# Edits to an antibody Fv against a Pseudomonas HigB family toxin

The target is a type II toxin-antitoxin system HigB family toxin from Pseudomonas.

Target sequence: MRLIGREKLTPLQGKGDRAEKWLRGWVAEIISAHWKQPADVNEQFPNSSLKGDGVFHFPVESCGVAIQLMIAFPQGVALITDLISEDKHEH

Starting Fv, with each chain numbered sequentially: VH: EVQLLESGGGLVQPGGSLRLSCAASGFIFNPFLMMWVRQAPGKGLEWVSGIYVILGLIVYADSVKGRFTISRDNSKNTLYLQMNSLRAEDTAVYYCAYLHVDFSSDTLKEIWGQGTMVTVSS VL: DIQMTQSPSTLSASVGDRVTITCRASQSLSNWRAWYQQKPGKAPKLLIYKVSNLQSGVPSRFSGSGSGTEFTLTISSLQPDDFATYYCQQHLRRVTFGQGTKVEIK

Folding the sequences together gives this model.
């Protein structure tokens, strides 16, 4: 996939070594991926969730944040649109 | 200041065709989304079609898929809607709208045209 | 397709009232959710984008909130200029509008 909007990931760069390592791996997997349909995304990333049509959230471990990705499957293009706060208070 | 002006509306018989144009005056770069939205008399807003420019993605509402074609001409700064096999239920005011997104500041701006009336009647 | 349902469909209110309009989606949405105002014979005007961000030039009496499948528009103190029809919207890939809420003078 051609990944656009990687500058949106900048706020995650200072979140610790585990998060940064996860991010480098995530970027590499997106760039190498050849997703044809929404199911391919969940197969590769089981913790990803569909948010409407062609939009996915990817939880970033240990950060309380998800990456929002818009995917144009025919074009092989993925756009990072937002970082989403996922912190829910749960006891 | 950027302004959008729709044209090409009018009266047409069922089964006929029209081509709508949306001309932008002023300067628009890299709109995130260019779209057509229609509103039947006394009814709500209905999205028709859009172009997501960065992604190269074109999307249609199910009600128009296969009958309508969205396109653009960057040299003329113009968005088009080719409407074929028109039906009475396509009668509406058709608006064009451009969405600009500044991802660095997370701001959005939308620009709407004034609308053009399409009437499909025998 | 994503379906969006607004409630109420029509609302009668007086100047100074607090008004809340709710939009419910048939499925989970991205954060790209908007509210529009429309007056008769005019194009829609964007009020709120990405759930809670005020568009430039929109009065601070307008606010938005929500998560999951539900989000709201609130007008804290209704003004004469606010009598209009309001639409919720979501967009990323397919754009969907709610059916609209007409805010009328009581």
């Amino acid at each position: 996939m051609r990944l656009i909007g990687r500058e949106k990931l900048t706020p995650l760069q200072g979140k610790g070594d585990r998060a940064e390592k996860w991010l480098r791996g995530w970027v590499a997997e997106i760039i190498s991926a050849h997703w044809k349909q929404p199911a391919d995304v969940n197969e590769q990333f089981p913790n990803s969730s569909l948010k409407g049509d062609g939009v996915f959230h990817f939880p970033v471990e240990s950060c309380g944040v998800a990456i929002q990705l818009m995917i144009a499957f025919p074009q092989g293009v993925a756009l990072i649109t937002d970082l989403i706060s996922e912190d829910k208070h749960e006891h | 200041e950027v302004q959008l002006l729709e044209s090409g509306g009018g009266l047409v018989q069922p089964g006929g065709s029209l081509r709508l144009s949306c001309a932008a005056s002023g300067f628009i770069f890299n709109p995130f989304l260019m779209m057509w939205v229609r509103q039947a008399p006394g009814k709500g807003l209905e999205w028709v079609s859009g172009i997501y420019v960065i992604l190269g993605l074109i999307v249609y509402a199910d009600s128009v898929k296969g009958r309508f074609t969205i396109s653009r001409d960057n040299s003329k700064n113009t968005l088009y809607l080719q409407m074929n096999s028109l039906r009475a239920e396509d009668t509406a005011v058709y608006y064009c709208a451009y969405l600009h997104v500044d991802f660095s500041s997370d701001t959005l701006k939308e620009i709407w045209g004034q609308g053009t009336m399409v009437t499909v009647s025998s | 397709d994503i379906q969006m349902t607004q409630s109420p469909s029509t609302l009668s209110a007086s100047v100074g009232d607090r008004v809340t309009i709710t939009c419910r989606a048939s499925q989970s949405l991205s954060n790209w959710r908007a509210w529009y105002q429309q007056k008769p014979g005019k194009a829609p005007k964007l009020l709120i984008y990405k759930v809670s961000n005020l568009q430039s030039g929109v009065p601070s009496r307008f606010s938005g909130s929500g998560s999951g499948t539900e989000f709201t528009l609130t007008i804290s103190s209704l003004q004469p200029d606010d009598f209009a029809t309001y639409y919720c919207q979501q967009h990323l890939r397919r754009v969907t509008f709610g059916q609209g809420t007409k805010v009328e003078i009581k």

All structures and outcomes described here are computed predictions, and none has been confirmed by experiment.

## Heavy L55Y and heavy G56S

The first mutant, heavy L55Y with heavy G56S, is predicted to bind far more weakly than the starting design, which remains the reference. In the original CDR-H2, heavy L55 rests on a hydrophobic patch formed by target strand residues M70, A72, V77 and L79, and the backbone of heavy G56 hydrogen-bonds to target Q75. The mutant cannot be placed reliably on the target, so its contacts are unknown. Tyrosine may be too large for the patch, or serine may disfavor a backbone shape that glycine allows.

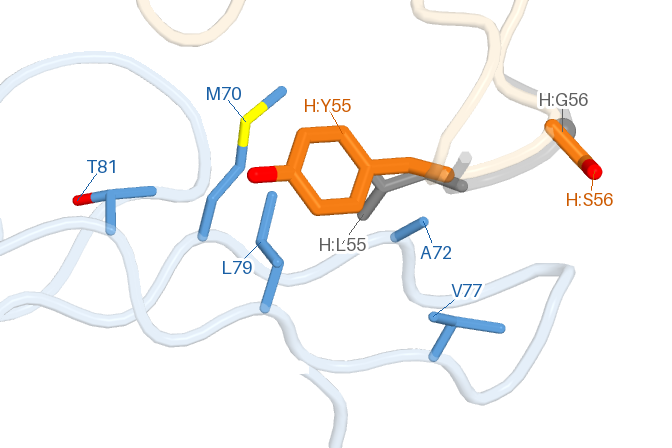
Heavy L55Y and G56S are overlaid on the reference pose near target M70, A72, V77 and L79, with old side chains gray, new ones orange and target residues blue. Dashes in these pictures mark polar contacts in a single prediction; the text follows the consensus of the predictions, so the two can differ.

## Light R93P and light R94K

With light R93P and light R94K in CDR-L3, predicted affinity rises sharply. Light R93 lies against target D53, G54 and M70 and forms a salt bridge with D53. Proline gives up the salt bridge and M70 but stays against D53 and G54. Light R94 also rests on target D53, which the lysine only grazes.

The salt bridge thus appears dispensable. Proline restricts the backbone and may hold CDR-L3 in a shape that suits the target, although its effect cannot be separated from that of the lysine. Both edits are carried forward in the new reference.

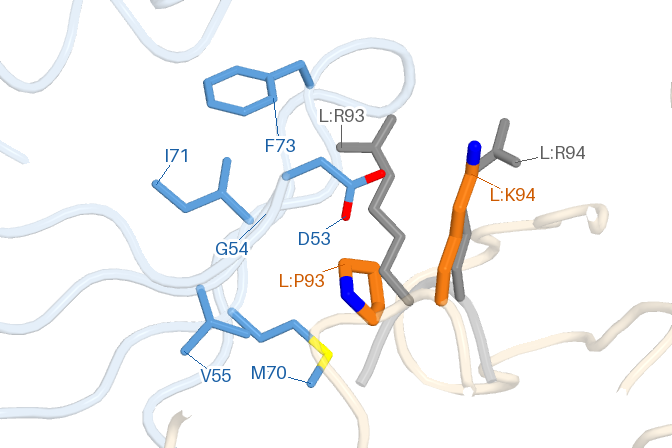
Light R93P and R94K are shown with target D53, G54, V55 and M70.

## Heavy I28T and light L92F

Combining heavy I28T with light L92F is predicted to be strongly deleterious, and the reference stands. Heavy position 28, in CDR-H1, makes no lasting contact with either side chain. In CDR-L3, light L92 sits against target V55, whereas the phenylalanine here only brushes target Q68. Heavy I54 and L57 lose their contacts with target I4 and A72, respectively, although heavy F103 gains target L79. Looser CDR-H2 packing may contribute, but neither edit can be singled out.

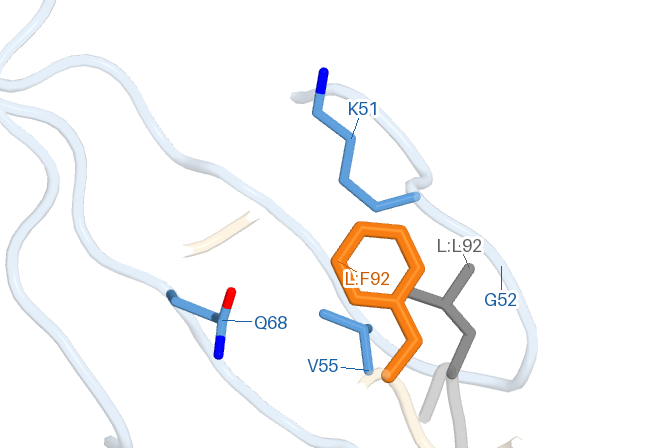
Light L92F is shown among target K51, G52, V55 and Q68.

## Heavy E110A and light L92F

Predicted affinity falls when light L92F is paired instead with heavy E110A. Neither glutamate nor alanine at this CDR-H3 position steadily touches the target. The Fv shifts, and light F92 meets target M70 and T81 where leucine met V55. New contacts appear, including heavy S104 with target E7 and a hydrogen bond from light W32 to the backbone of target T81. These may not make up for the packing lost by heavy L57 on target A72 and heavy F103 on target K8. The mutant is set aside.

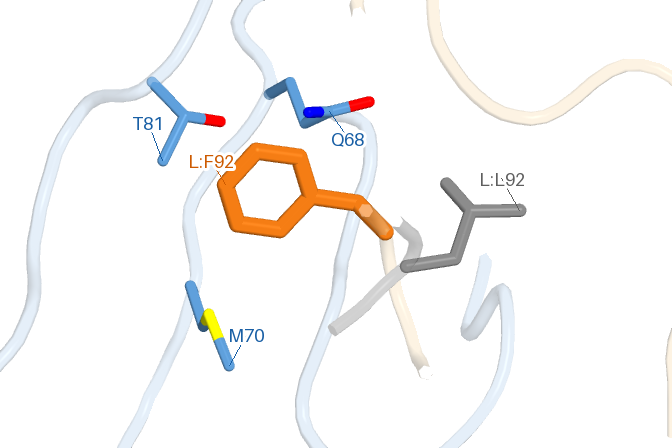
Light L92F appears beside target Q68, M70 and T81, with the reference Fv laid onto the new pose.

## Heavy F103L and light S28F

The mutant carrying heavy F103L and light S28F is much less likely to bind, by the model. In the reference, heavy F103 of CDR-H3 lies along target K8 and hydrogen-bonds to it through the backbone, while light S28 of CDR-L1 hydrogen-bonds to target K51. No dependable complex emerges for the mutant. Leucine offers less flat surface to a lysine's aliphatic stem, and phenylalanine replaces a small hydroxyl with a bulky ring, so either edit could be costly. Neither is kept.

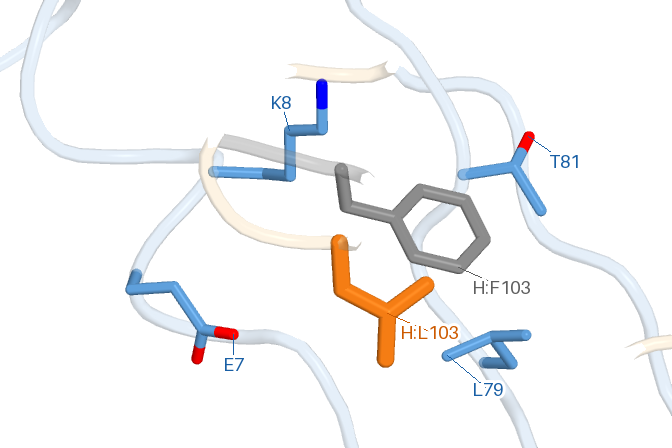
Heavy F103L is superimposed on the reference pose beside target E7, K8, L79 and T81.

## Light R33L and light K94Y

Light R33L and light K94Y together cause a steep fall in predicted affinity. Light R33, in CDR-L1, has no stable target contact, and light K94 only skims target D53. These contacts do not explain the result, and the mutant's position is too uncertain to supply new ones. An indirect effect on loop shape is possible. The reference is unchanged.

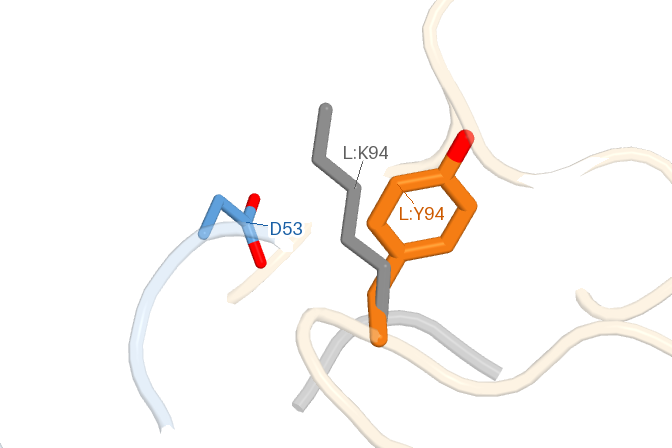
Light K94Y is laid onto the reference pose next to target D53.

## Heavy F32M and light P93D

Heavy F32M with light P93D is predicted to bind much more weakly. Heavy F32 in CDR-H1 covers target L79, and light P93 fits against target D53 and G54. The mutant has no trustworthy bound structure. Aspartate would remove the proline's constraint and bring a negative charge toward target D53, while flexible methionine may cover L79 less well than a rigid ring. Both edits are dropped.

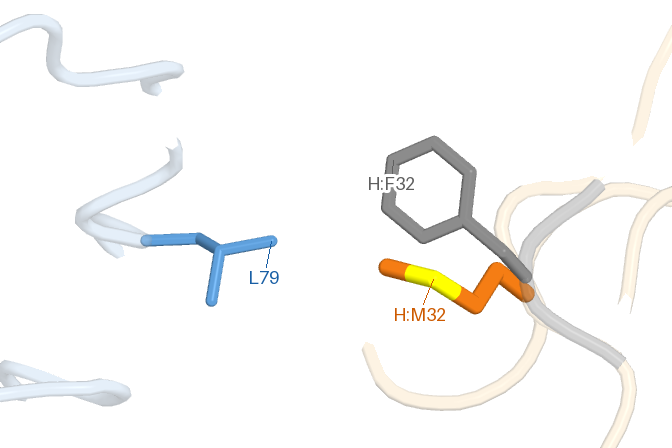
Heavy F32M is overlaid on the reference pose beside target L79.

## Heavy Y52F and light P93K

The pairing of heavy Y52F and light P93K is predicted to be highly deleterious and is not retained. Heavy Y52 in CDR-H2 contacts target M70, and the edit removes only its hydroxyl. Lysine in place of light P93 could in principle pair with target D53, but no reliable placement supports this. Both charged replacements of the proline fare poorly, consistent with shape mattering more than charge here, though each comes with a second edit.

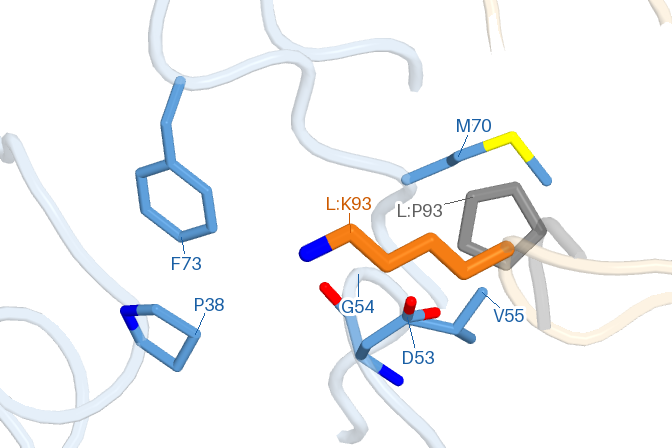
Light P93K is placed on the reference pose near target D53, G54, V55 and M70.

## Light L29Y and light N31F

Two aromatic edits in CDR-L1, light L29Y and light N31F, make binding far less likely by the model. Light L29 has only a glancing contact with target K51, while light N31 hydrogen-bonds to target Q68 and leans on I84. Phenylalanine cannot make that side-chain hydrogen bond, and two added rings may crowd the loop, but the mutant's contacts are unresolved. The reference stays in place.

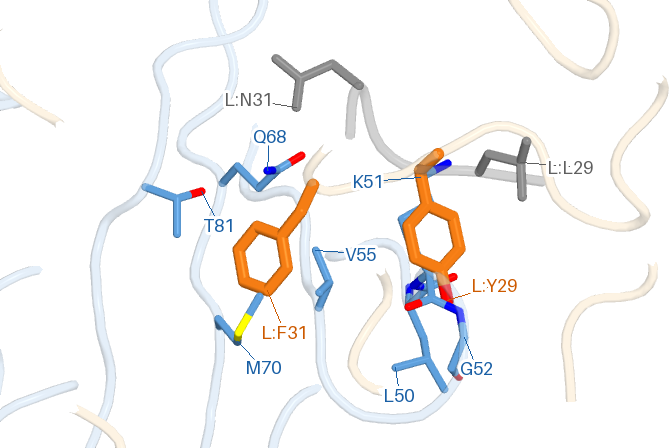
Light N31F and L29Y are overlaid on the reference pose near target K51, V55, Q68 and M70.

## Heavy G56N and heavy F103A

Predicted affinity drops greatly with heavy G56N and heavy F103A, so neither is adopted. The original residues make backbone hydrogen bonds to target Q75 and K8, respectively, and the mutant settles into no convincing pose. Alanine lacks the ring that lies against target K8. Asparagine, like the earlier serine, adds a side chain where CDR-H2 may need the compactness of glycine.

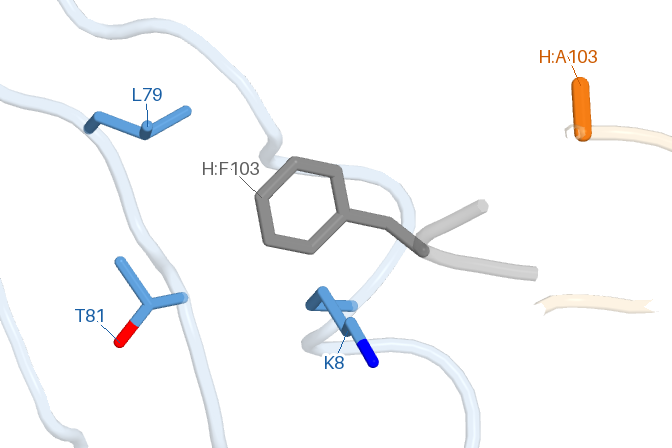
Heavy F103A is superimposed on the reference pose with target K8, L79 and T81.

## Heavy L57G and light N31D

An Fv bearing heavy L57G and light N31D is predicted to bind far more weakly than the reference, which is kept. Glycine removes the side chain that meets target A72 and may loosen CDR-H2. Aspartate resembles light N31 in size, but its side chain cannot donate a hydrogen bond to target Q68, and it adds negative charge in the vicinity of target D82. Without a credible model of the complex, both explanations are tentative.

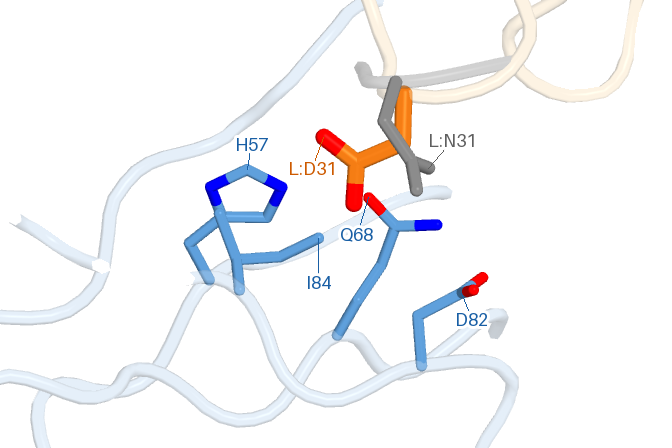
Light N31D is laid onto the reference pose among target H57, Q68, D82 and I84.

## Heavy L57F and heavy F103P

Heavy L57F and heavy F103P are jointly predicted to be severely deleterious and are discarded. The mutant's orientation on the target is uncertain. Phenylalanine may fit poorly where heavy L57 meets target A72, while proline removes the aromatic surface facing target K8 and could distort the backbone that hydrogen-bonds to it. Leucine, alanine and proline at heavy 103 all accompany large predicted losses, suggesting a need for the ring, although none is tested alone.

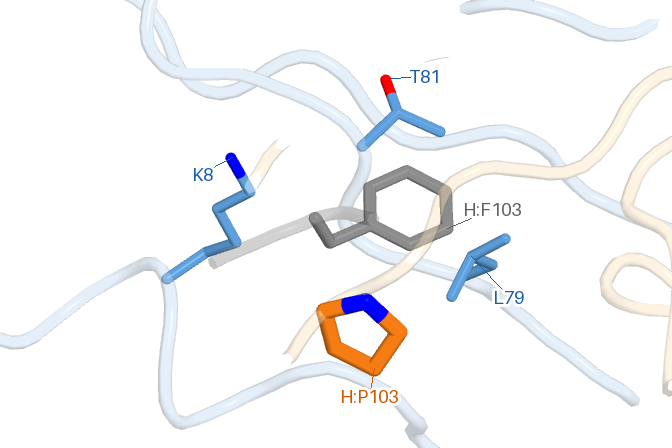
Heavy F103P is overlaid on the reference pose near target K8, L79 and T81.

## Heavy L108E and light L92F

The mutant combining heavy L108E with light L92F is predicted to bind more tightly, and it becomes the reference. Heavy position 108, in CDR-H3, has no persistent contact before or after. Where light L92 rests only on target V55, the phenylalanine now spreads across G54, V55, M70 and I71, a largely nonpolar strand surface suited to a broad ring.

Heavy F32 gains target M70 as heavy Y52 loses it, heavy L57 reaches target Q75, and heavy F103 reaches target L79. In exchange, light N31 leaves target I84 and light W32 loses its hydrogen bond to target D82. Wider packing plausibly explains the gain. However, light L92F also occurs in two poorer mutants, where the ring sits differently, so its value seems to depend on the accompanying edit.

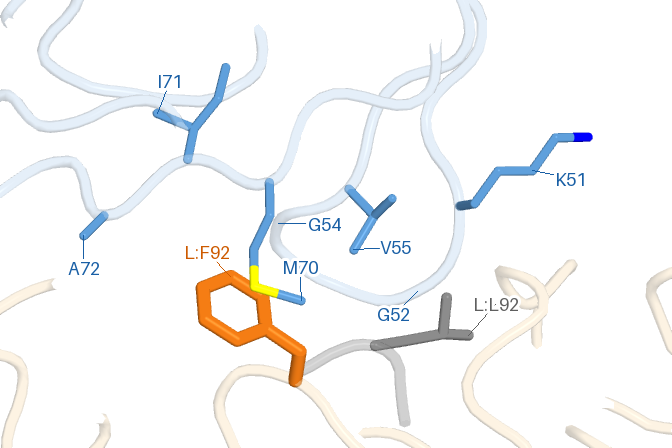
Light L92F is shown with target G54, V55, M70 and I71.

## Light L29I and light F92L

When light L29I accompanies the reversion light F92L, predicted affinity falls, and the reference holds. Isoleucine at light 29 grazes target K51 and G52 just as leucine does. Light L92 keeps target V55 and M70 but loses G54 and I71. The surrounding contact changes of the preceding mutant also reverse, even though heavy E108 remains. This supports a role for light F92 in that arrangement, without excluding a cost from light L29I.

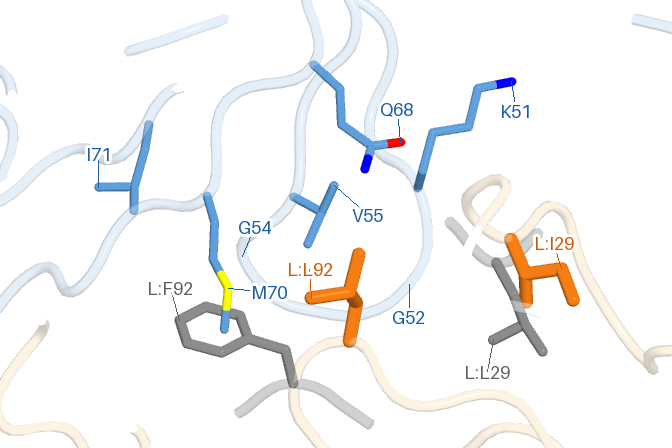
Light F92L and L29I appear with target K51, G52, G54, V55, M70 and I71.

## Heavy I58T and light Q55E

By the model, the mutant with heavy I58T and light Q55E is far less likely to bind, and it is not carried forward. These positions, in CDR-H2 and CDR-L2, make no sustained target contact in either design. Heavy F103 loses its packing against target L79, but the contacts otherwise leave so large a fall unexplained.

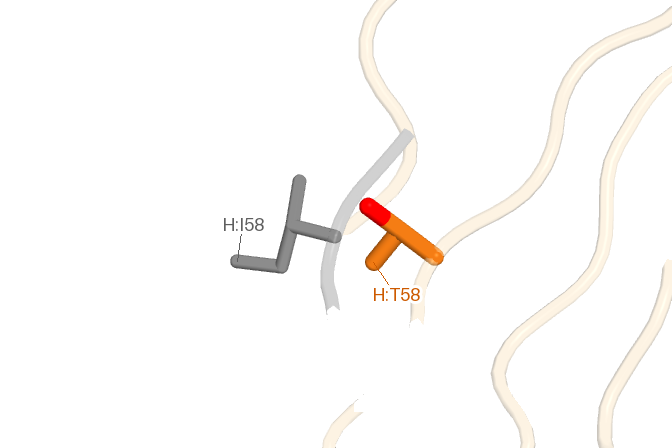
Heavy I58T is shown with no target residue close enough to be drawn.

## The final design and what the target favors

The best design carries heavy L108E and light L92F, R93P and R94K. Its interface is modelled with confidence, and it is predicted to bind far more tightly than the starting Fv.

Final sequence: VH: EVQLLESGGGLVQPGGSLRLSCAASGFIFNPFLMMWVRQAPGKGLEWVSGIYVILGLIVYADSVKGRFTISRDNSKNTLYLQMNSLRAEDTAVYYCAYLHVDFSSDTEKEIWGQGTMVTVSS VL: DIQMTQSPSTLSASVGDRVTITCRASQSLSNWRAWYQQKPGKAPKLLIYKVSNLQSGVPSRFSGSGSGTEFTLTISSLQPDDFATYYCQQHFPKVTFGQGTKVEIK

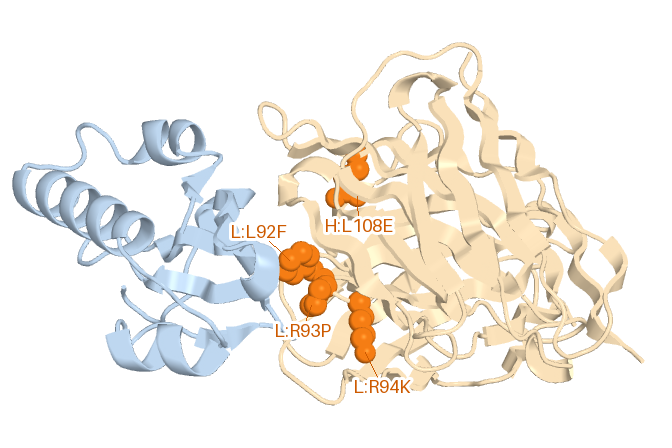
The whole final complex is shown with the target pale blue, the Fv pale orange and side chains that differ from the start as orange spheres.

The predictions favor hydrophobic cover of the target's strands around M70 and L79. Heavy L55 and L57 supply aliphatic side chains near target A72, while heavy F32, heavy F103 and light W32 supply aromatic rings. Light F92, in the company of heavy E108, extends this cover over target G54, V55 and I71. Beside target D53, proline and lysine at light 93 and 94 are preferred to two arginines. Polar contacts complete the interface: light S28 hydrogen-bonds to target K51 and G52, light N31 to target Q68, and the heavy F103 backbone to target K8, while salt bridges join heavy D106 to target K8 and light K50 to target D82.

Because the edits come in pairs, warnings about single positions are provisional. The predictions disfavor removing the ring at heavy 32 or 103, changing side-chain size at heavy 55 to 57, adding aromatic bulk to CDR-L1, and placing a charge at light 93 or an acid at light 31. They also caution against assuming that a loop residue is free to change because it does not touch the target.